The starting design is an 88-residue minibinder that sits against a strand and a helix near the C-terminus of its target, a NadR/Ttd14 AAA domain-containing protein from Chlorobiales. Every structure and every effect on binding described here is computed rather than measured.

Target sequence: MATQKIIITGGPGSGKSTLLEALKRKGYTCYDEVSRRLIKQEAERQSGILPWDNLPAFAEMVFSEMLAQHNEAEQKPGTCFFDRALPDVLGYLKNSNLPTPARYIDVINRCSYERNAFILPPWSEIFVQDSERPQTFHESVSLYHSLFDAYSEQGFRLWKVPFGTIDERIAFVEDVLEAMIEANSVPSLPK

Starting binder: MDIKIDLDSEKALEVAKEMFKENRKFVVEKLVRVLDGGSEETIDRLVDKNPRKALKALYALALSLDPESEDGYELYRFFKKFVEELEQ

Predicted starting complex, target first:
Amino acid sequence: MATQKIIITGGPGSGKSTLLEALKRKGYTCYDEVSRRLIKQEAERQSGILPWDNLPAFAEMVFSEMLAQHNEAEQKPGTCFFDRALPDVLGYLKNSNLPTPARYIDVINRCSYERNAFILPPWSEIFVQDSERPQTFHESVSLYHSLFDAYSEQGFRLWKVPFGTIDERIAFVEDVLEAMIEANSVPSLPK
Amino acid sequence: MDIKIDLDSEKALEVAKEMFKENRKFVVEKLVRVLDGGSEETIDRLVDKNPRKALKALYALALSLDPESEDGYELYRFFKKFVEELEQ
């Protein structure tokens, strides 16, 4: 039975957590974002492996955990969502002008994520109207573009989730998924 | 363009069916490029068998695209006409 592994990505503060929680309440399996937990863990261990101290080493830890999530999802039928996934690691490295190990690309190519994924953009209207946060706006936009480029380069098609109520955002996600399912379930006729 | 269109109404479905007849190639081309696993033939069948799902997917695409991009502007014009027809 096929498993649909759907990625939801976006920068911090984009409403992503609210969307993932709403999807969980509708009964979808969701795999949680790993970076915040790993930051807390490594800070407690005093390992020196934090994203602002050693991004390549931290990226390796995140990559390993996200791959484990992907492999766990492979064992379960049905639709699941990932709160960020392996291509996010490429986006964070790109945003920091660091090279991507070729191994990361090879691993991602062997994964079976759905190629239609969702991205939650920064709230540009709010940031534009708040002149006291110009650097935060720039950083949010930079990360968003790096994520978008990283996913696109790996063959993903990112759907920008519009601003709106949580119900509207859920409907957007489900409308895209339902169309994909129906398009795939109708047999192609030879021409 | 009004981004809060009631796509579940019967009038919306009627308008969608008529506009899909007049713009079939445009609708199929836009959806084939974004719905993985679909061919022109399977997308064409989606439009015929479930025009409401096709409408919802096309509207989601319009919301997802940069309105200044070529595809975004073309979809903006499509839905501008859709709203005008809906209001008649």

The binder's third helix lays Ala60, Leu61, Leu63 and Ser64 across a hydrophobic patch formed by target Trp159, Pro162 and Phe172. The end of its first helix and the following loop meet target Asn116, Arg157, Ala179 and Met180. Binder Lys4 and Lys53 form salt bridges with target Glu168 and Glu182, respectively. Each trial edits the best design so far, called the working design.

## Trial 1: G38E+S64E

Problem: What is the expected effect of G38E+S64E on binding?

Solution: It is expected to diminish binding greatly. Binder Gly38, in a loop, only grazes target Asn184, while Ser64 in the third helix rests against target Trp159 and hydrogen bonds to the backbone of Lys160. With both glutamates, the binder has no reliable predicted placement. This trial cannot separate the edits, and neither is kept.

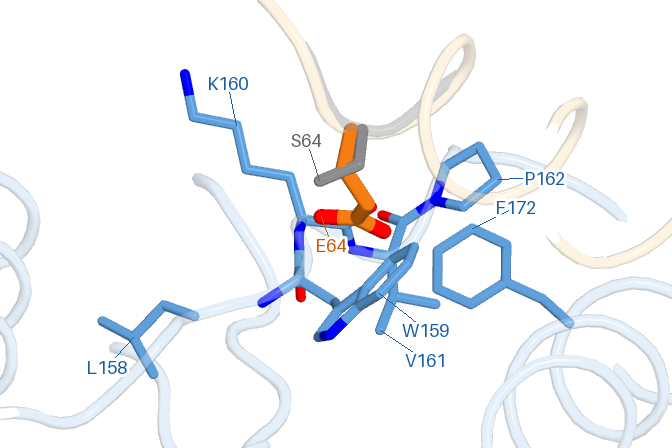
S64E overlaid on the earlier pose, with the old side chain in gray, the new in orange, and target residues including Trp159, Lys160 and Phe172 in blue. Each close-up shows one of several predicted models, with close polar atoms joined by dashes; the description keeps to bonds found in a majority of the models.

## Trial 2: S64E

Problem: Suppose someone swaps in S64E alone. Would that be an upgrade for binding?

Solution: No, it is a large predicted downgrade. Even with binder Gly38 intact, no convincing pose emerges. Serine's small hydroxyl can reach the backbone of target Lys160 in tight quarters, whereas glutamate is probably too long and too costly to bury beside Trp159. The binder keeps Ser64.

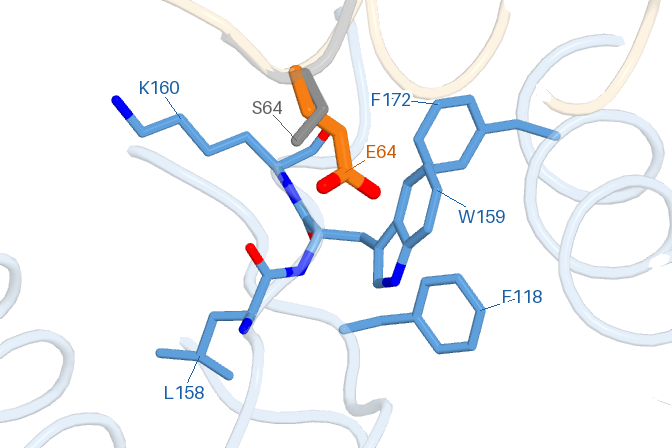
S64E overlaid on the earlier pose, near target Leu158, Trp159, Lys160 and Phe172.

## Trial 3: L46V+K56N

Problem: Is the L46V+K56N variant worse at binding than the working design?

Solution: Yes, it is predicted to be far worse. Binder Leu46 in the second helix and Lys56 in the third lean on target Glu182 and Asp175, respectively. The variant cannot be placed with confidence. Both replacements are shorter and less suited to helices, so lost reach or stability may be responsible. Both are dropped.

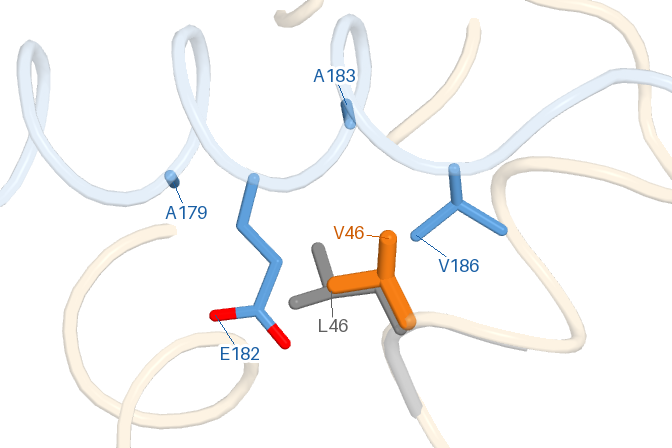
L46V overlaid on the earlier pose, beside target Ala179, Glu182, Ala183 and Val186.

## Trial 4: V34G+T42N

Problem: How is V34G+T42N expected to affect binding?

Solution: It is expected to enhance binding. Binder Val34, at the end of the first helix, lies against target Arg157 and Trp159 and makes a backbone hydrogen bond to Asn116. Gly34 instead bonds through its backbone to target Arg157, and binder Leu35 gains contact with Trp159. The backbone bond from binder Asp36 shifts from target Asn184 to Asn116.

In the second helix, Thr42 hardly reaches target Ala183, but Asn42 hydrogen bonds to the backbones of Ala183 and Ser185. The resettled loop, the new amide or both could explain the gain. Both edits carry forward.

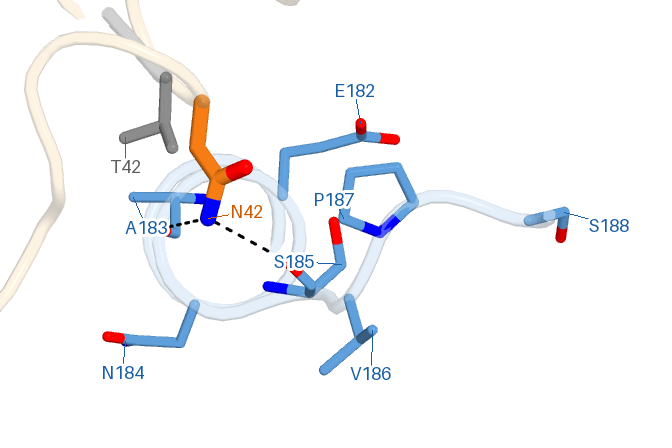
T42N beside the target stretch from Glu182 to Ser188.

## Trial 5: L35D+R45S

Problem: Would swapping in L35D+R45S be an upgrade?

Solution: No, the prediction is a severe downgrade. Binder Leu35 nestles against target Trp159 and Ala179, while Arg45 in the second helix hydrogen bonds to target Ser185 and touches Pro187. The variant finds no dependable pose. Putting a carboxylate against a hydrophobic surface is a likely cause, although L35D is not tested alone. The working design stands.

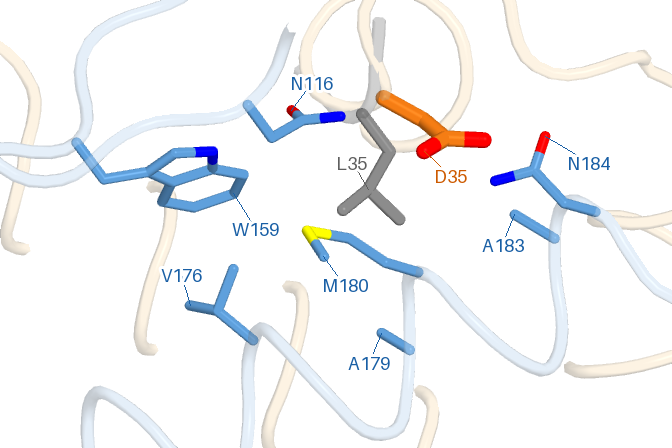
L35D overlaid on the earlier pose, among target Trp159, Val176, Ala179 and Met180.

## Trial 6: G38W

Problem: Does G38W bind less well than the working design?

Solution: Yes, its modelled binding is worse. Where binder Gly38 skims target Ala183 and Asn184, tryptophan presses against both and against Met180. Binder Asn50 and Lys53 gain packing with target Glu182, but Leu35, Asn42 and Ile43 lose contacts with target Ala179, Ser185 and Ala183, respectively. The bulky ring seems to displace its neighbours, and the edit is set aside.

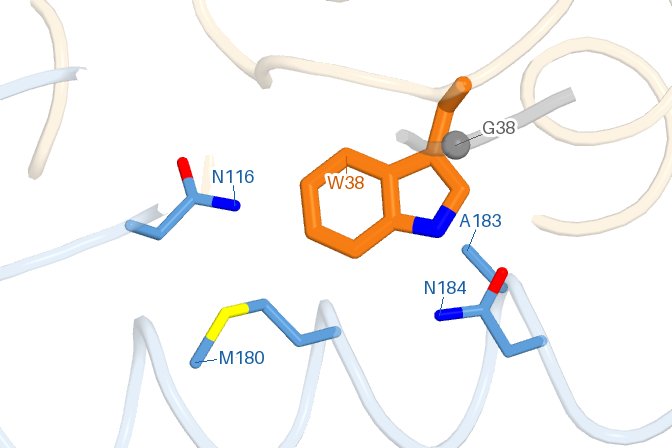
G38W with target Asn116, Met180, Ala183 and Asn184.

## Trial 7: D36A

Problem: What should D36A do to binding?

Solution: It is expected to enhance binding greatly. This binder loop position keeps its backbone hydrogen bond to target Asn116, while its packing moves from Arg157 to Arg115. That modest change does not explain so large a gain, especially as aspartate would normally suit nearby arginines. D36A joins the working design.

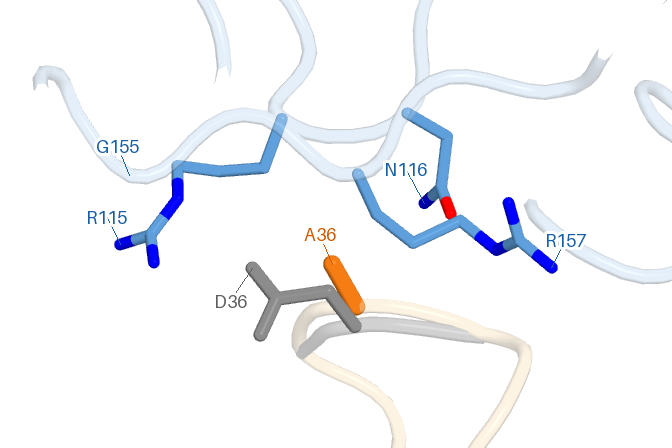
D36A with target Arg115, Asn116, Gly155 and Arg157.

## Trial 8: I43W+L61V

Problem: Suppose I43W+L61V goes in. Is that an upgrade?

Solution: No, it is a large computed downgrade. In the binder's second helix, Ile43 touches target Ala183, and tryptophan adds Ala179, which binder Leu35 loses. In the third helix, Val61 still meets target Trp159, but binder Ser64 trades its bond with the Lys160 backbone for one with target Arg157. Either crowding by the ring or the shorter valine could shift the fit. Neither is kept.

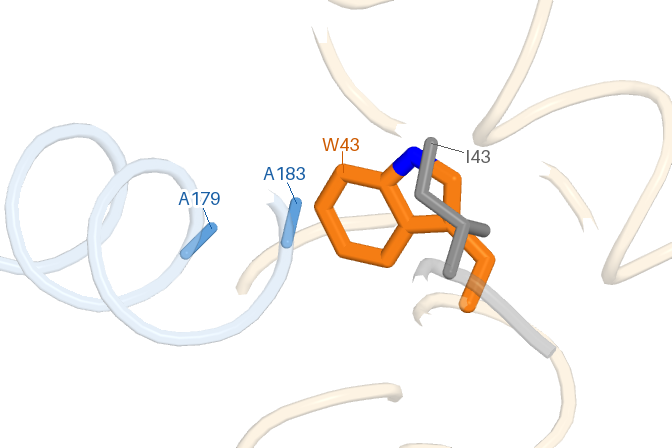
I43W against target Ala179 and Ala183.

## Trial 9: R45F

Problem: Is R45F worse at binding than the working design?

Solution: Yes, it is predicted to be worse. Both arginine and phenylalanine lie against target Pro187, and binder Glu41 now touches it too. The contacts offer no clear explanation, though an aromatic ring may be poorly suited to this edge of the interface. The binder retains Arg45.

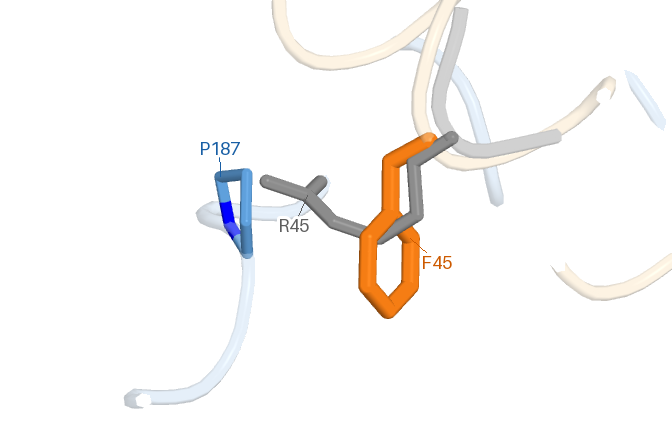
R45F next to target Pro187.

## Trial 10: G38V+D44E

Problem: What effect on binding is expected from G38V+D44E?

Solution: The pair is expected to enhance binding. Binder Val38, like glycine, only brushes target Ala183 and Asn184, and position 44 in the second helix makes no lasting target contact either way. Elsewhere, binder Asn50 gains target Glu182, while binder Leu35 loses Ala179 and Asn42 loses its bond to the Ala183 backbone.

These changes do not account for the gain. Valine may stiffen the loop, or glutamate may steady the helix. Both edits carry forward.

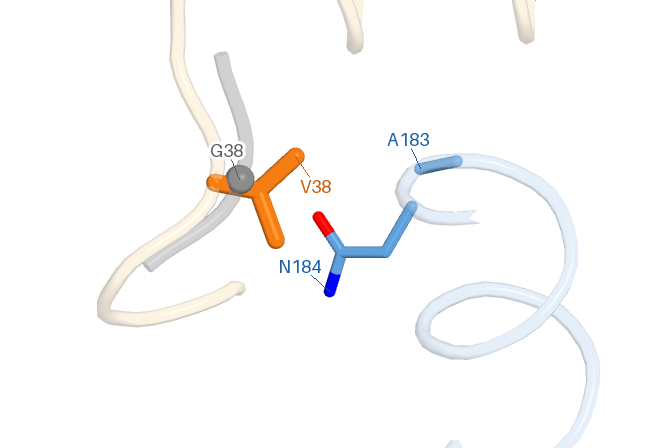
G38V near target Ala183 and Asn184.

## Trial 11: L65V

Problem: Would L65V be an upgrade for binding?

Solution: No, the prediction is more of a wash. Binder Leu65, just past the third helix, has only a glancing contact with target Arg157, and valine has no steady partner. There is apparently little to lose here. Leucine stays.

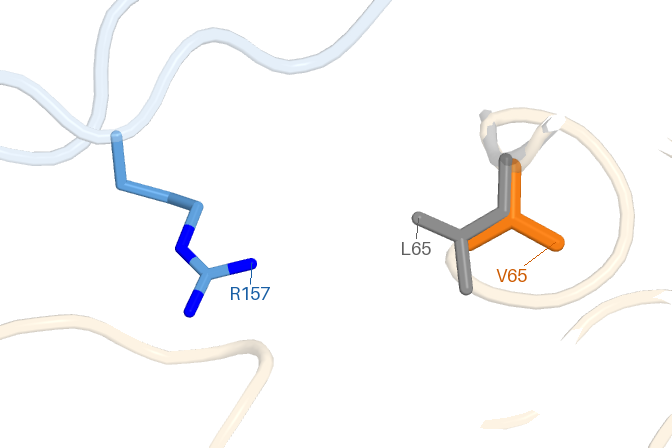
L65V near target Arg157.

## Trial 12: R45G

Problem: Is the R45G variant a weaker binder than the working design?

Solution: No, it is predicted to be about equivalent. Binder Arg45 now rests on target Val186, and glycine gives up that contact at no clear cost, suggesting that it contributes little. The edit is not adopted.

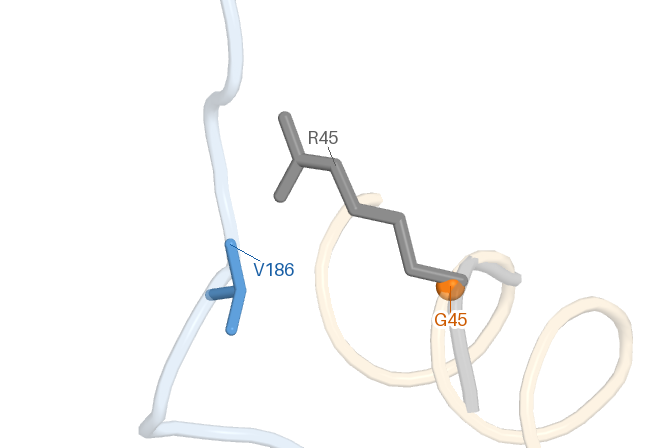
R45G beside target Val186.

## Trial 13: A12V

Problem: How should A12V affect binding?

Solution: It is expected to have essentially no effect. Neither residue at this site in the binder's first helix makes consistent contact with the target. Farther away, binder Asn42 regains its bond to the target Ala183 backbone, and binder Arg45 leaves Val186. The working design is unchanged.

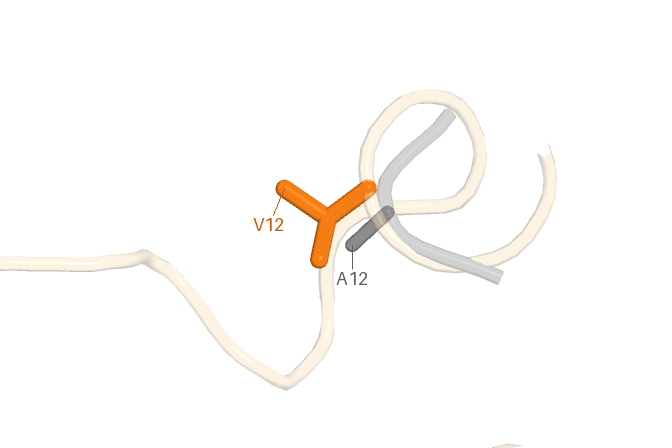
A12V, with no target residue close enough to be drawn.

## Trial 14: R45K

Problem: Suppose someone makes the R45K swap. Is it an upgrade?

Solution: No, computed binding is about the same. Lysine preserves the positive charge but only grazes target Val186, where arginine sits more closely. This again suggests a dispensable contact, and arginine remains.

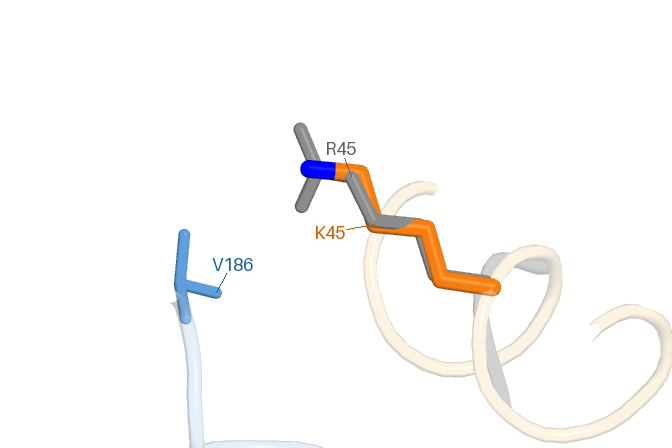
R45K beside target Val186.

## Trial 15: A36D

Problem: Is A36D worse at binding than the working design?

Solution: No, the two are modelled as roughly equivalent. Aspartate keeps alanine's backbone bond to target Asn116 and its contact with Arg157, and adds a salt bridge to Arg115. Binder Arg45 loses target Val186.

Reversing trial 7 therefore does not undo its large gain. With G38V+D44E present, the loop may position aspartate more favorably, so the value of an edit appears to depend on its neighbours. Alanine is retained.

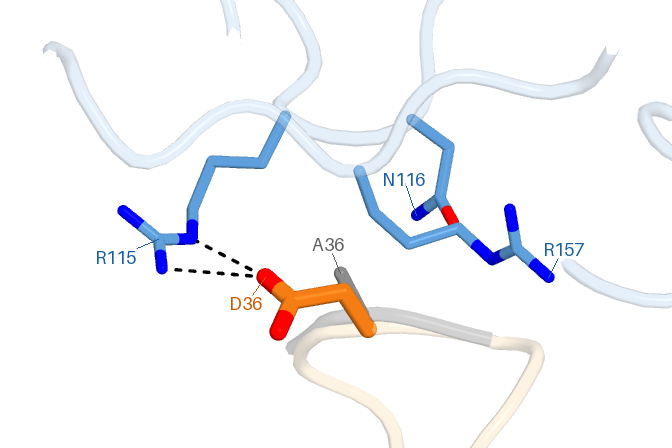
A36D with target Arg115, Asn116 and Arg157.

## The final design

The best design overall is the working design from trial 10. It carries V34G+D36A+G38V+T42N+D44E, has a confidently modelled interface and is predicted to bind far better than the start.

Final binder: MDIKIDLDSEKALEVAKEMFKENRKFVVEKLVRGLAGVSEENIERLVDKNPRKALKALYALALSLDPESEDGYELYRFFKKFVEELEQ

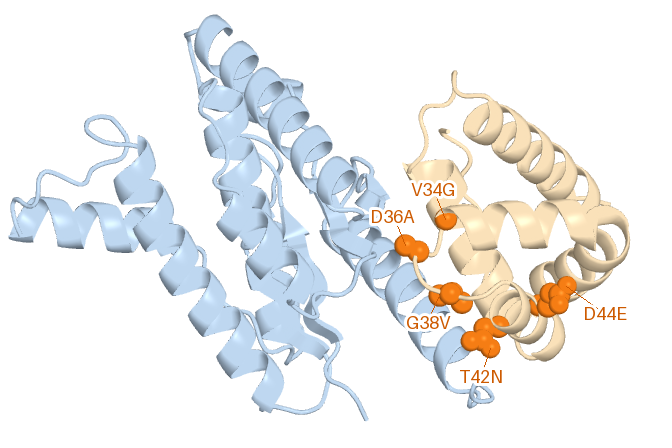
The final complex, with the target in pale blue, the binder in pale orange and side chains that differ from the start as orange spheres.

## What this target wants

The predictions favor a binder that covers target Trp159, Pro162 and Phe172 with nonpolar side chains, here Leu35, Ala60, Leu61 and Leu63. Beside them, binder position 64 suits a small, neutral serine that bonds to the target Lys160 backbone. Glutamate there is the clearest thing to avoid, and a negative charge at 35 is also suspect.

Along the target's acidic helix, the favored designs keep binder Lys4 and Lys53 for salt bridges and Leu46 and Lys56 for packing. Shortening the latter two together fares poorly.

Around the binder loop, the predictions favor compact residues: Gly34 and Ala36 offer backbone hydrogen bonds to target Arg157 and Asn116, though aspartate serves about as well at 36 in the final context. Gly34 with Asn42, and Val38 with Glu44, are supported only as pairs. Binder positions 12 and 65 tolerate valine, and 45 accepts glycine or lysine. Aromatic bulk is disfavored at 38 and 45, and possibly at 43, even where it touches more of the target.